Designing a minibinder against a bacterial toxin

Target toxin sequence: MPKYILSTEAQNSLKGIQKFSKENFGKNRTKLYLEELRKQLKALAENPSLGVVREDLKVGFYSHFTGSHTIYYRIPPEYIDIIDVLHQSMDPSRHISN

Starting binder sequence: MSEEERRALEELIRLVERAIDEGDTDAIYDFIFEALIKFDPDDEDNPFIQEIFRLSDELNRKHRNGESLSEILQELKAILEEN

Predicted starting complex, target first:
């Protein structure tokens, strides 16, 4: 039973991804990209071991690369907590707060 | 309000009811993501879409703070009943 929650930061980042993608690639490509990203979040919730340990950022943190973006998350007992979703070019240490 | 907007509102109501009755909020976060795929949060001329995203943001905050979702449920139902 795949379960994930979104931090406020992650929710805002997804809105920004949607806006940027629509402005640069159009609505149709944006829908396809976001559906793929949504599928990746659901797959990650079903199998959290797909990501890599990111204790360099914070104890208990993981990341999962999806092509253009990286999903940062924690693994509480019954769900995954999506901390943020950042473009691959961004430095996570400057955007992920403690 | 379009039929797609109505269905989204009805689905969100059902999800919030389940969260209140059973404590299960997982589907709400996936709904929020799906809404970003279907709708444009920057469509300032569509009051129904603006309310869906505003209430989604409020749901996230209330859930993370352990606050009741009952007021949000009543707001959602009022929108549906007015349209």
């Amino acid at each position: 039973m795949p379960k994930y929650i979104l931090s406020t930061e992650a929710q805002n980042s997804l809105k920004g991804i949607q806006k940027f993608s629509k402005e640069n690639f159009g609505k149709n490509r944006t829908k396809l990209y976001l559906e793929e990203l949504r599928k990746q979040l659901k797959a990650l919730a079903e199998n959290p071991s797909l990501g890599v340990v990111r204790e360099d950022l914070k104890v208990g943190f993981y990341s999962h690369f999806t092509g253009s973006h990286t999903i940062y998350y924690r693994i509480p007992p019954e769900y995954i907590d999506i901390i943020d979703v950042l473009h691959q070019s961004m430095d996570p240490s400057r955007h992920i707060s403690n | 309000m379009s039929e797609e907007e109505r269905r989204a509102l009805e689905e969100l109501i059902r999800l919030v009811e389940r969260a209140i009755d059973e404590g299960d909020t997982d589907a709400i976060y996936d709904f929020i993501f799906e809404a970003l795929i279907k709708f444009d949060p920057d469509d300032e001329d569509n009051p129904f879409i603006q309310e869906i995203f505003r209430l989604s943001d409020e749901l996230n905050r209330k859930h993370r703070n352990g606050e009741s979702l009952s007021e949000i449920l009543q707001e959602l139902k009022a929108i549906l009943e007015e349209n």

All structures and binding effects described here are computed rather than measured, and only experiments could confirm them.

The first variant, D40E/D57A, is predicted to weaken binding relative to the starting binder, which serves as the parent sequence until a variant improves on it. In the binder's loop, E40 keeps the salt bridge that D40 makes with target K22. On helix 3, however, alanine cannot replace the hydrogen bond from D57 to target Q11 or its salt bridge to target K15. That loss is the likelier cause, although the edits are not tested separately.

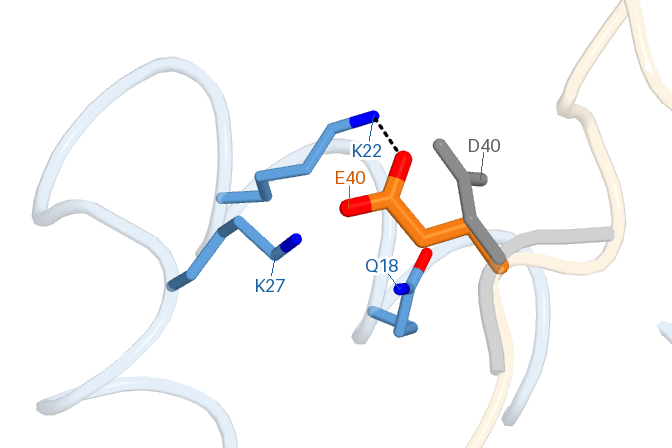
The D40E edit beside target Q18, K22 and K27, with the old side chain in gray, the new one in orange and target residues in blue. The close-ups each come from a single predicted structure, whose polar contacts are dashed; the discussion ignores those that don't recur across predictions.

E34D/D40A is computed to be strongly unfavorable. On binder helix 2, the shorter D34 forms a salt bridge with target R38, where E34 simply rests against it. A40 contacts target Q18 but has no polar side chain to offer K22. Leaving that lysine without its partner may outweigh the new ion pair.

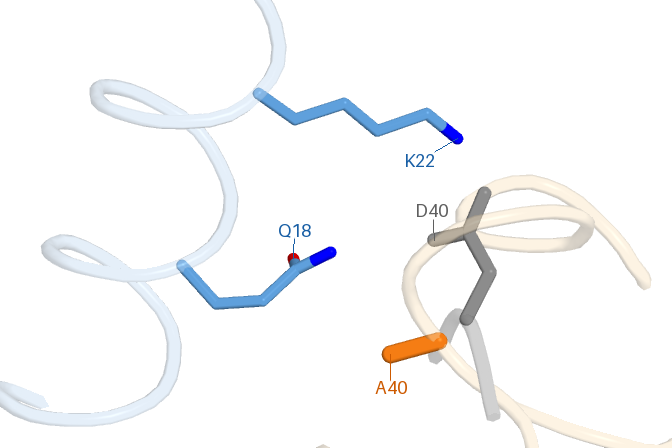
The D40A edit with target Q18 and K22.

F33M/E34H is predicted to be neutral. F33, on binder helix 2, lies among target L14, L34, L37, L41 and R38, whereas methionine reaches only L14 and R38. H34 hardly meets R38, and binder D30 loses its bonds to target Y4 and R38. Binder I32 gains contact with target L6, but the contacts do not readily explain why so many losses are tolerated. The parent sequence is kept.

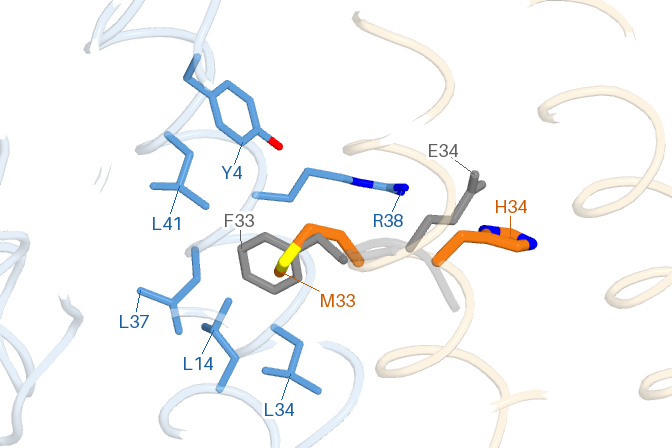
The F33M/E34H edits with target Y4, L14, L34, L37, R38 and L41.

With P41H/R64K, predicted binding is essentially unchanged. In the binder's loop, proline rests against target Q18, while histidine hydrogen bonds to it and also reaches K15. Binder D42 gains a salt bridge to target K19. On helix 3, K64 gives up the arginine's contact with target S7 and its salt bridge to D81. Gains and losses may cancel, and neither edit is retained.

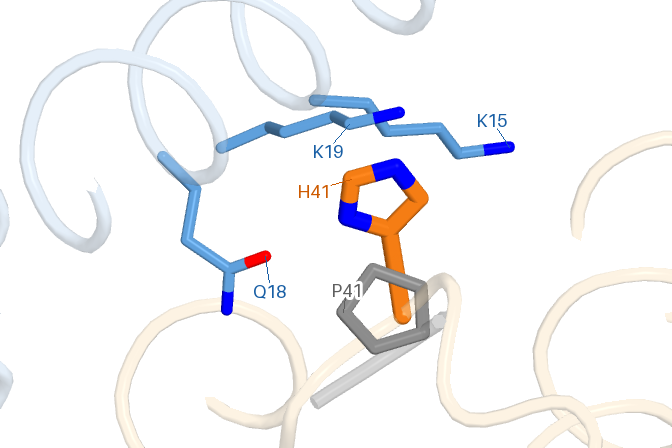
The P41H edit with target K15, Q18 and K19.

Y29L/N60Y is also computed to be neutral. Y29, on binder helix 2, lies along the target strand at Y4, I5 and L6, and leucine shifts this contact to K3 and Y4. On helix 3, Y60 trades the asparagine's hydrogen bonds to target Q11 and the L6 backbone for nonpolar contact with the same residues. The exchange brings no net gain, so the parent sequence stands.

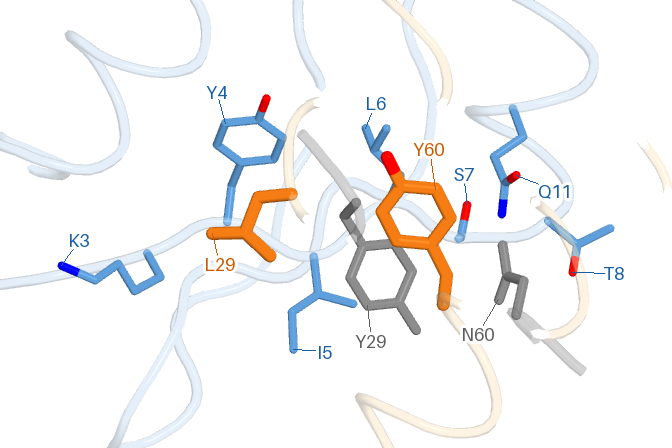
The Y29L/N60Y edits with target residues K3 through T8 and Q11.

E34N/N46Y is predicted to strengthen binding. Binder N34 stays against target R38 and adds a hydrogen bond, as an amide oxygen can accept one from arginine. Loop position 46 has no lasting target contact as either residue, while binder N60 gains contacts with the target's S7 backbone and T8. The new bond to R38 is a plausible contributor, but an indirect effect of Y46 cannot be excluded. Both edits enter the parent sequence.

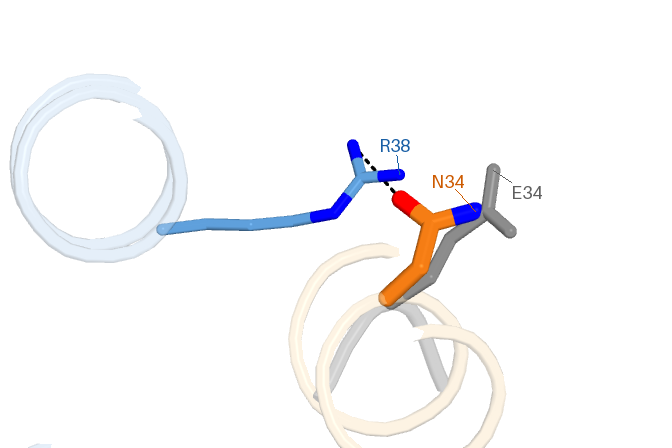
The E34N edit with target R38.

For D42E/R61L, predicted binding is reduced. In the binder's loop, D42 pairs with target K22, and the longer glutamate pairs with K19 instead. Position 61 on helix 3 only grazes target T8 as either arginine or leucine, but the neighboring N60 loses its new contacts with S7 and T8. The cost may come from the switched salt bridge or a shift of helix 3, and the variant is dropped.

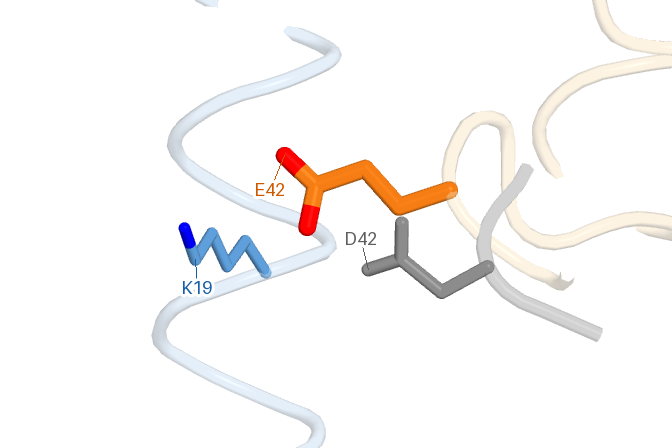
The D42E edit with target K19, with the old binder superimposed on the new pose.

Y29F/K38R is predicted to be deleterious. Without the hydroxyl, binder residue 29 keeps contact with target I5 and L6 but loses Y4. Further along helix 2, binder K38 only brushes target K31, and arginine finds no stable partner. Binder S56 and D57 both lose hydrogen bonds to target Q11, suggesting that the edits disturb how helix 3 is seated. Neither is kept.

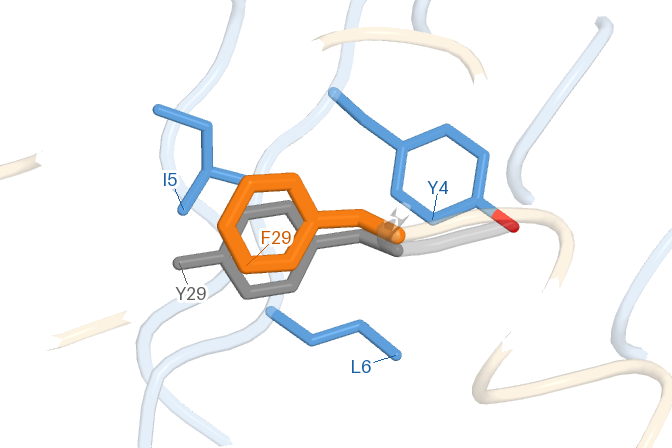
The Y29F edit with target Y4, I5 and L6.

D26H/D40Q leaves predicted binding about the same. Near the start of binder helix 2, histidine keeps the aspartate's contact with target K3 but not its salt bridge. In the loop, Q40 replaces salt bridges to target K22 and K27 with a hydrogen bond to K22. A neutral polar group thus appears able to serve this lysine, though the variant does not displace the parent sequence.

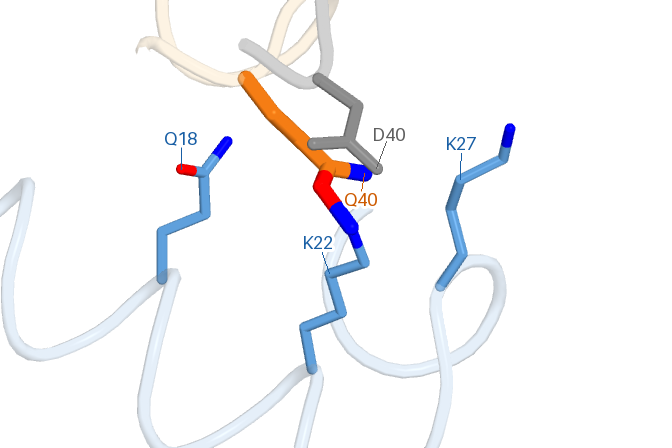
The D40Q edit with target Q18, K22 and K27.

K38Y/F53H is computed to be favorable. Binder Y38 hydrogen bonds to target K31 and removes a positive charge from its vicinity. On helix 3, F53 only skims target K15, and H53 makes no persistent contact. Binder D42 gains a salt bridge to target K19 and binder S56 a backbone hydrogen bond to target Q11, while binder D26 and D30 lose bonds to target K3 and Y4. The benefit cannot be assigned to either edit, and both are carried forward.

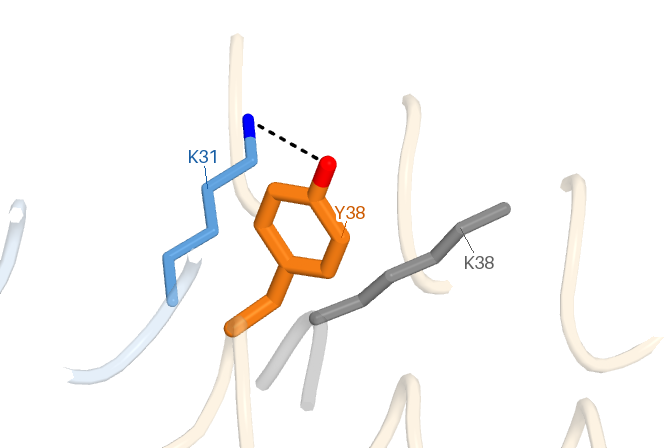
The K38Y edit with target K31.

The single edit Y29S is predicted to be beneficial. In the parent sequence, the binder's tyrosine covers target Y4, I5 and L6 and hydrogen bonds to the Y4 backbone. Serine touches only Y4, but binder T25, a helical turn away, now reaches target I5. A small side chain may let helix 2 settle against the strand in a way that tyrosine, phenylalanine and leucine do not. S29 joins the parent sequence.

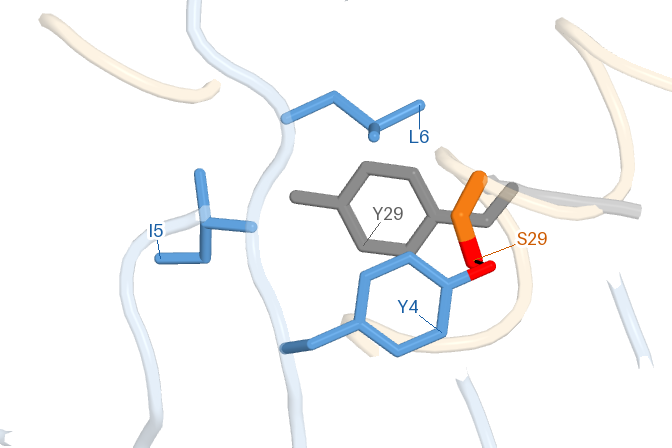
The Y29S edit with target Y4, I5 and L6.

D26S is predicted to weaken binding sharply. Binder D26 now only brushes target M1 through Y4, and serine lies against K3. Binder S29 gains contacts with target I5 and L6, but binder T25 and I32 lose theirs with those residues, and binder D42 parts from target K19. The binder seems to shift, although the contacts do not explain so large a penalty. Charge alone is a doubtful explanation, since histidine is tolerated here in D26H/D40Q. D26 is retained.

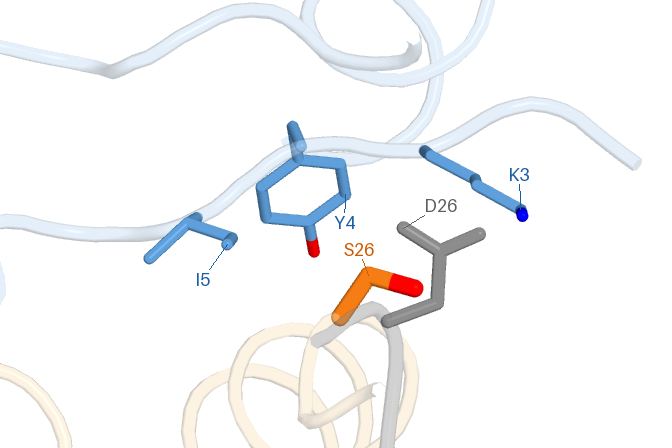
The D26S edit with target K3, Y4 and I5, with the old binder overlaid on the new pose.

F33Y/D40S is computed to be unfavorable. Binder Y33 keeps most of the phenylalanine's contacts but loses target L37, perhaps because a hydroxyl is poorly suited to the leucine patch. Binder S40 hydrogen bonds to target Q18 and K22 without the former salt bridge, and binder D43 pairs with K22 instead. Helix 3 also loses some of its hold on target Q11. Either edit could be responsible, and both are discarded.

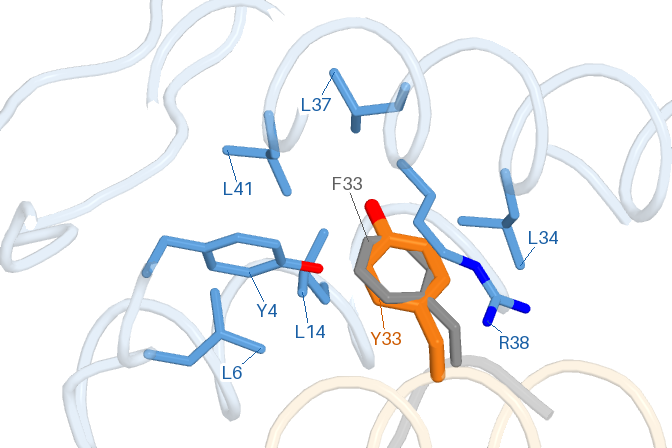
The F33Y edit with target Y4, L6, L14, L34, L37, R38 and L41.

T25Q has a neutral predicted effect. At the start of binder helix 2, threonine touches target K3 and I5, whereas the longer glutamine touches P2. This edge of the interface appears to accept either arrangement, and the parent sequence keeps T25.

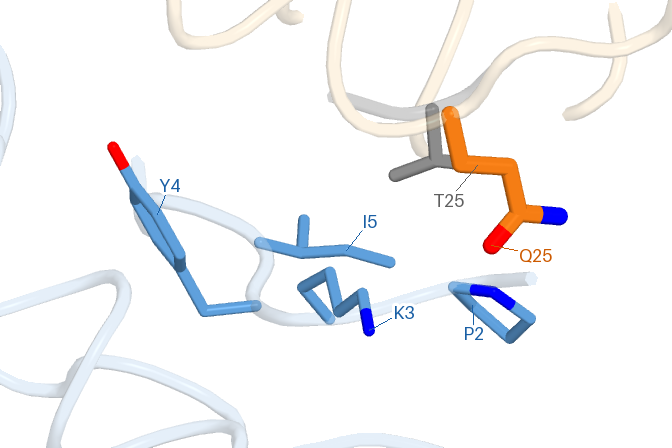
The T25Q edit with target P2, K3, Y4 and I5.

With F33Q, predicted binding is reduced. The binder's glutamine hydrogen bonds to target Y4 and touches L6 and R38, but it abandons L14, L34, L37 and L41. Because this edit stands alone, it gives the clearest evidence that the position prefers a nonpolar side chain, consistent with the earlier tolerance of methionine. A new hydrogen bond apparently cannot repay the lost hydrophobic contact, so F33 stays.

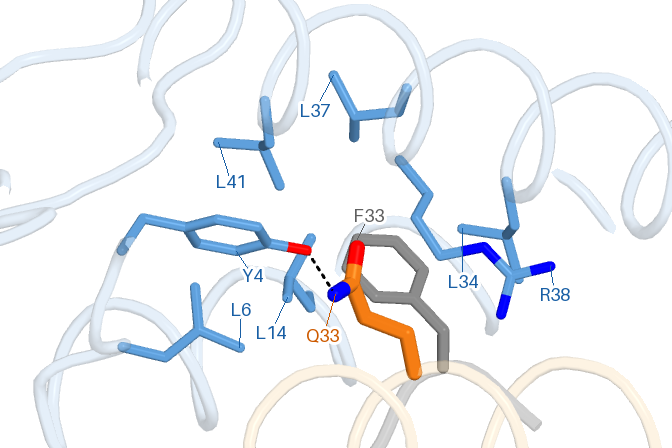
The F33Q edit with target Y4, L6, L14, L34, L37, R38 and L41.

R64Q is predicted to be neutral. On binder helix 3, glutamine preserves the arginine's contact with target I5 and adds a hydrogen bond to the L6 backbone. The positive charge seems dispensable, but the added bond brings no clear advantage and the edit is not adopted.

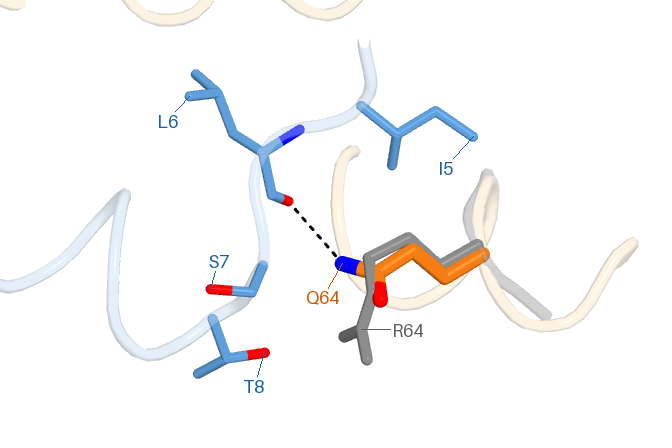
The R64Q edit with target I5, L6, S7 and T8.

E5D/N60H is predicted to be deleterious. Position 5, on binder helix 1, has no sustained target contact before or after. H60 keeps the asparagine's hydrogen bonds to target Q11 and the L6 backbone and also touches T8, yet binder S56 loses its bonds to Q11 and binder R64 leaves target I5. The ring may displace its neighbors, but the even larger tyrosine is tolerated in Y29L/N60Y, so size alone is not a sufficient explanation. The parent sequence is unchanged.

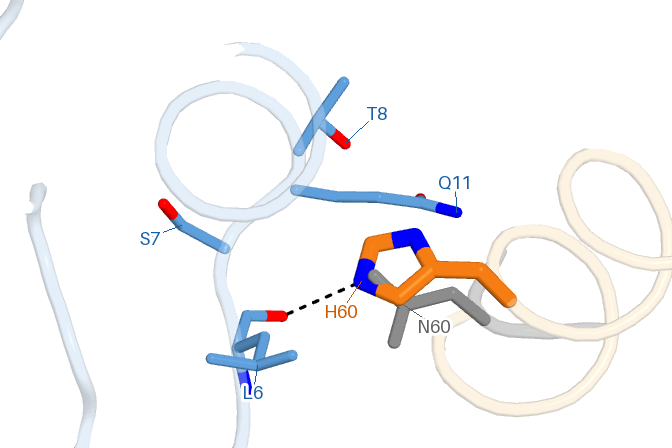
The N60H edit with target L6, S7, T8 and Q11.

I32Y/D57E is computed to be highly unfavorable. On binder helix 2, I32 fits against target L6 and Q11, while tyrosine bonds to the Q11 backbone and loses L6. Although E57 keeps the negative charge, it loses both the hydrogen bond to target Q11 and the salt bridge to K15. Binder S56 loses its bonds to Q11 as well. Two longer side chains probably disrupt this closely fitted polar network, and the variant is set aside.

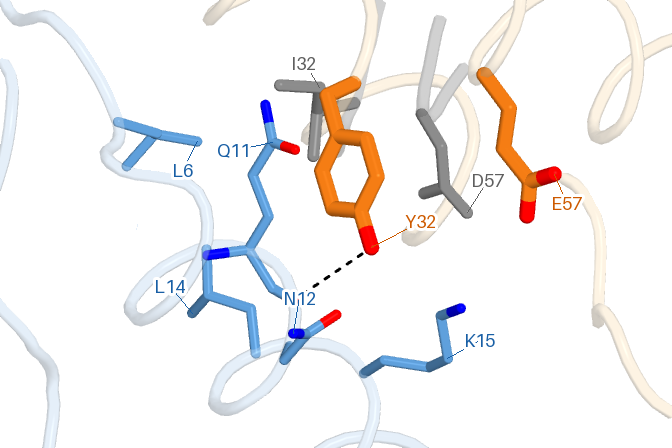
The I32Y/D57E edits with target L6, Q11, N12, L14 and K15.

Y38Q leaves predicted binding essentially unchanged and is not carried forward. In the current parent sequence, binder Y38 only grazes target K31, and glutamine makes no lasting contact. The earlier gain from K38Y/F53H may therefore owe more to removing the lysine, or to H53, than to the tyrosine's hydrogen bond.

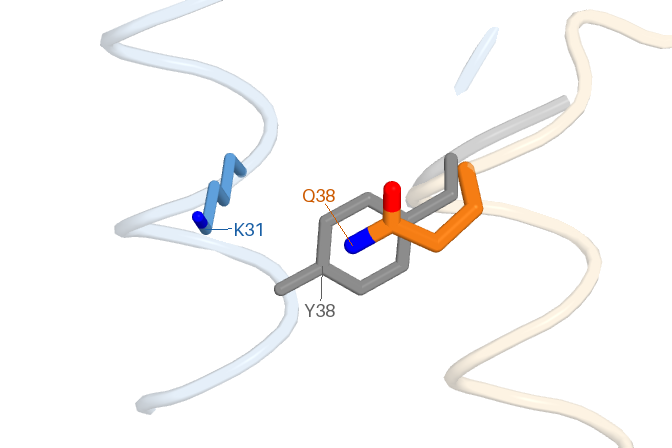
The Y38Q edit with target K31.

The best design overall carries Y29S/E34N/K38Y/N46Y/F53H. It has a confidently modelled interface and is predicted to bind much better than the starting binder.

Final binder sequence: MSEEERRALEELIRLVERAIDEGDTDAISDFIFNALIYFDPDDEDYPFIQEIHRLSDELNRKHRNGESLSEILQELKAILEEN

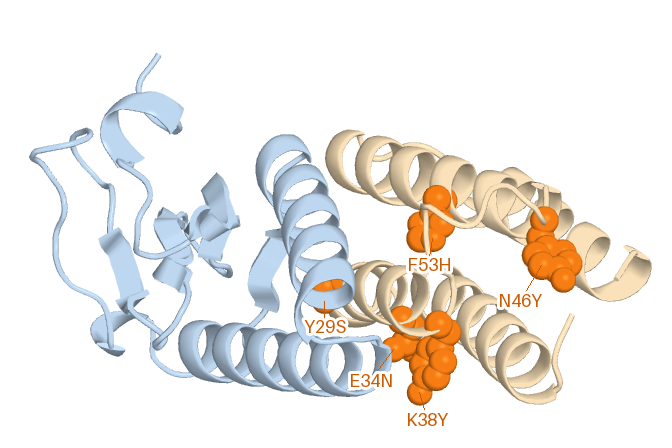
The final complex, with the target in pale blue, the binder in pale orange and side chains that differ from the start as orange spheres.

Against this target, the predictions favor a nonpolar core on binder helix 2, with F33 in the target's leucine patch and I32, L36 and I37 around it. They favor a small serine at binder position 29, facing the target strand, and the retention of D26 nearby. The target's basic residues suit acidic or neutral polar partners: binder D30 and N34 for target R38, D30 also for K42, and binder D40 and D42 for the K19 and K22 region. Target Q11 is held by the short polar side chains of binder S56, D57 and N60, with D57 also pairing with target K15. Binder positions 25, 38 and 64 each accept glutamine with little predicted effect.

The predictions argue against glutamine at binder position 33 and serine at 26. Less certainly, because the edits come in pairs, they also argue against alanine at 40, tyrosine at 32 or 33, and shortening or lengthening D57. An added hydrogen bond or salt bridge is not enough to improve predicted binding, particularly when it comes at the expense of the leucine patch or the network around target Q11.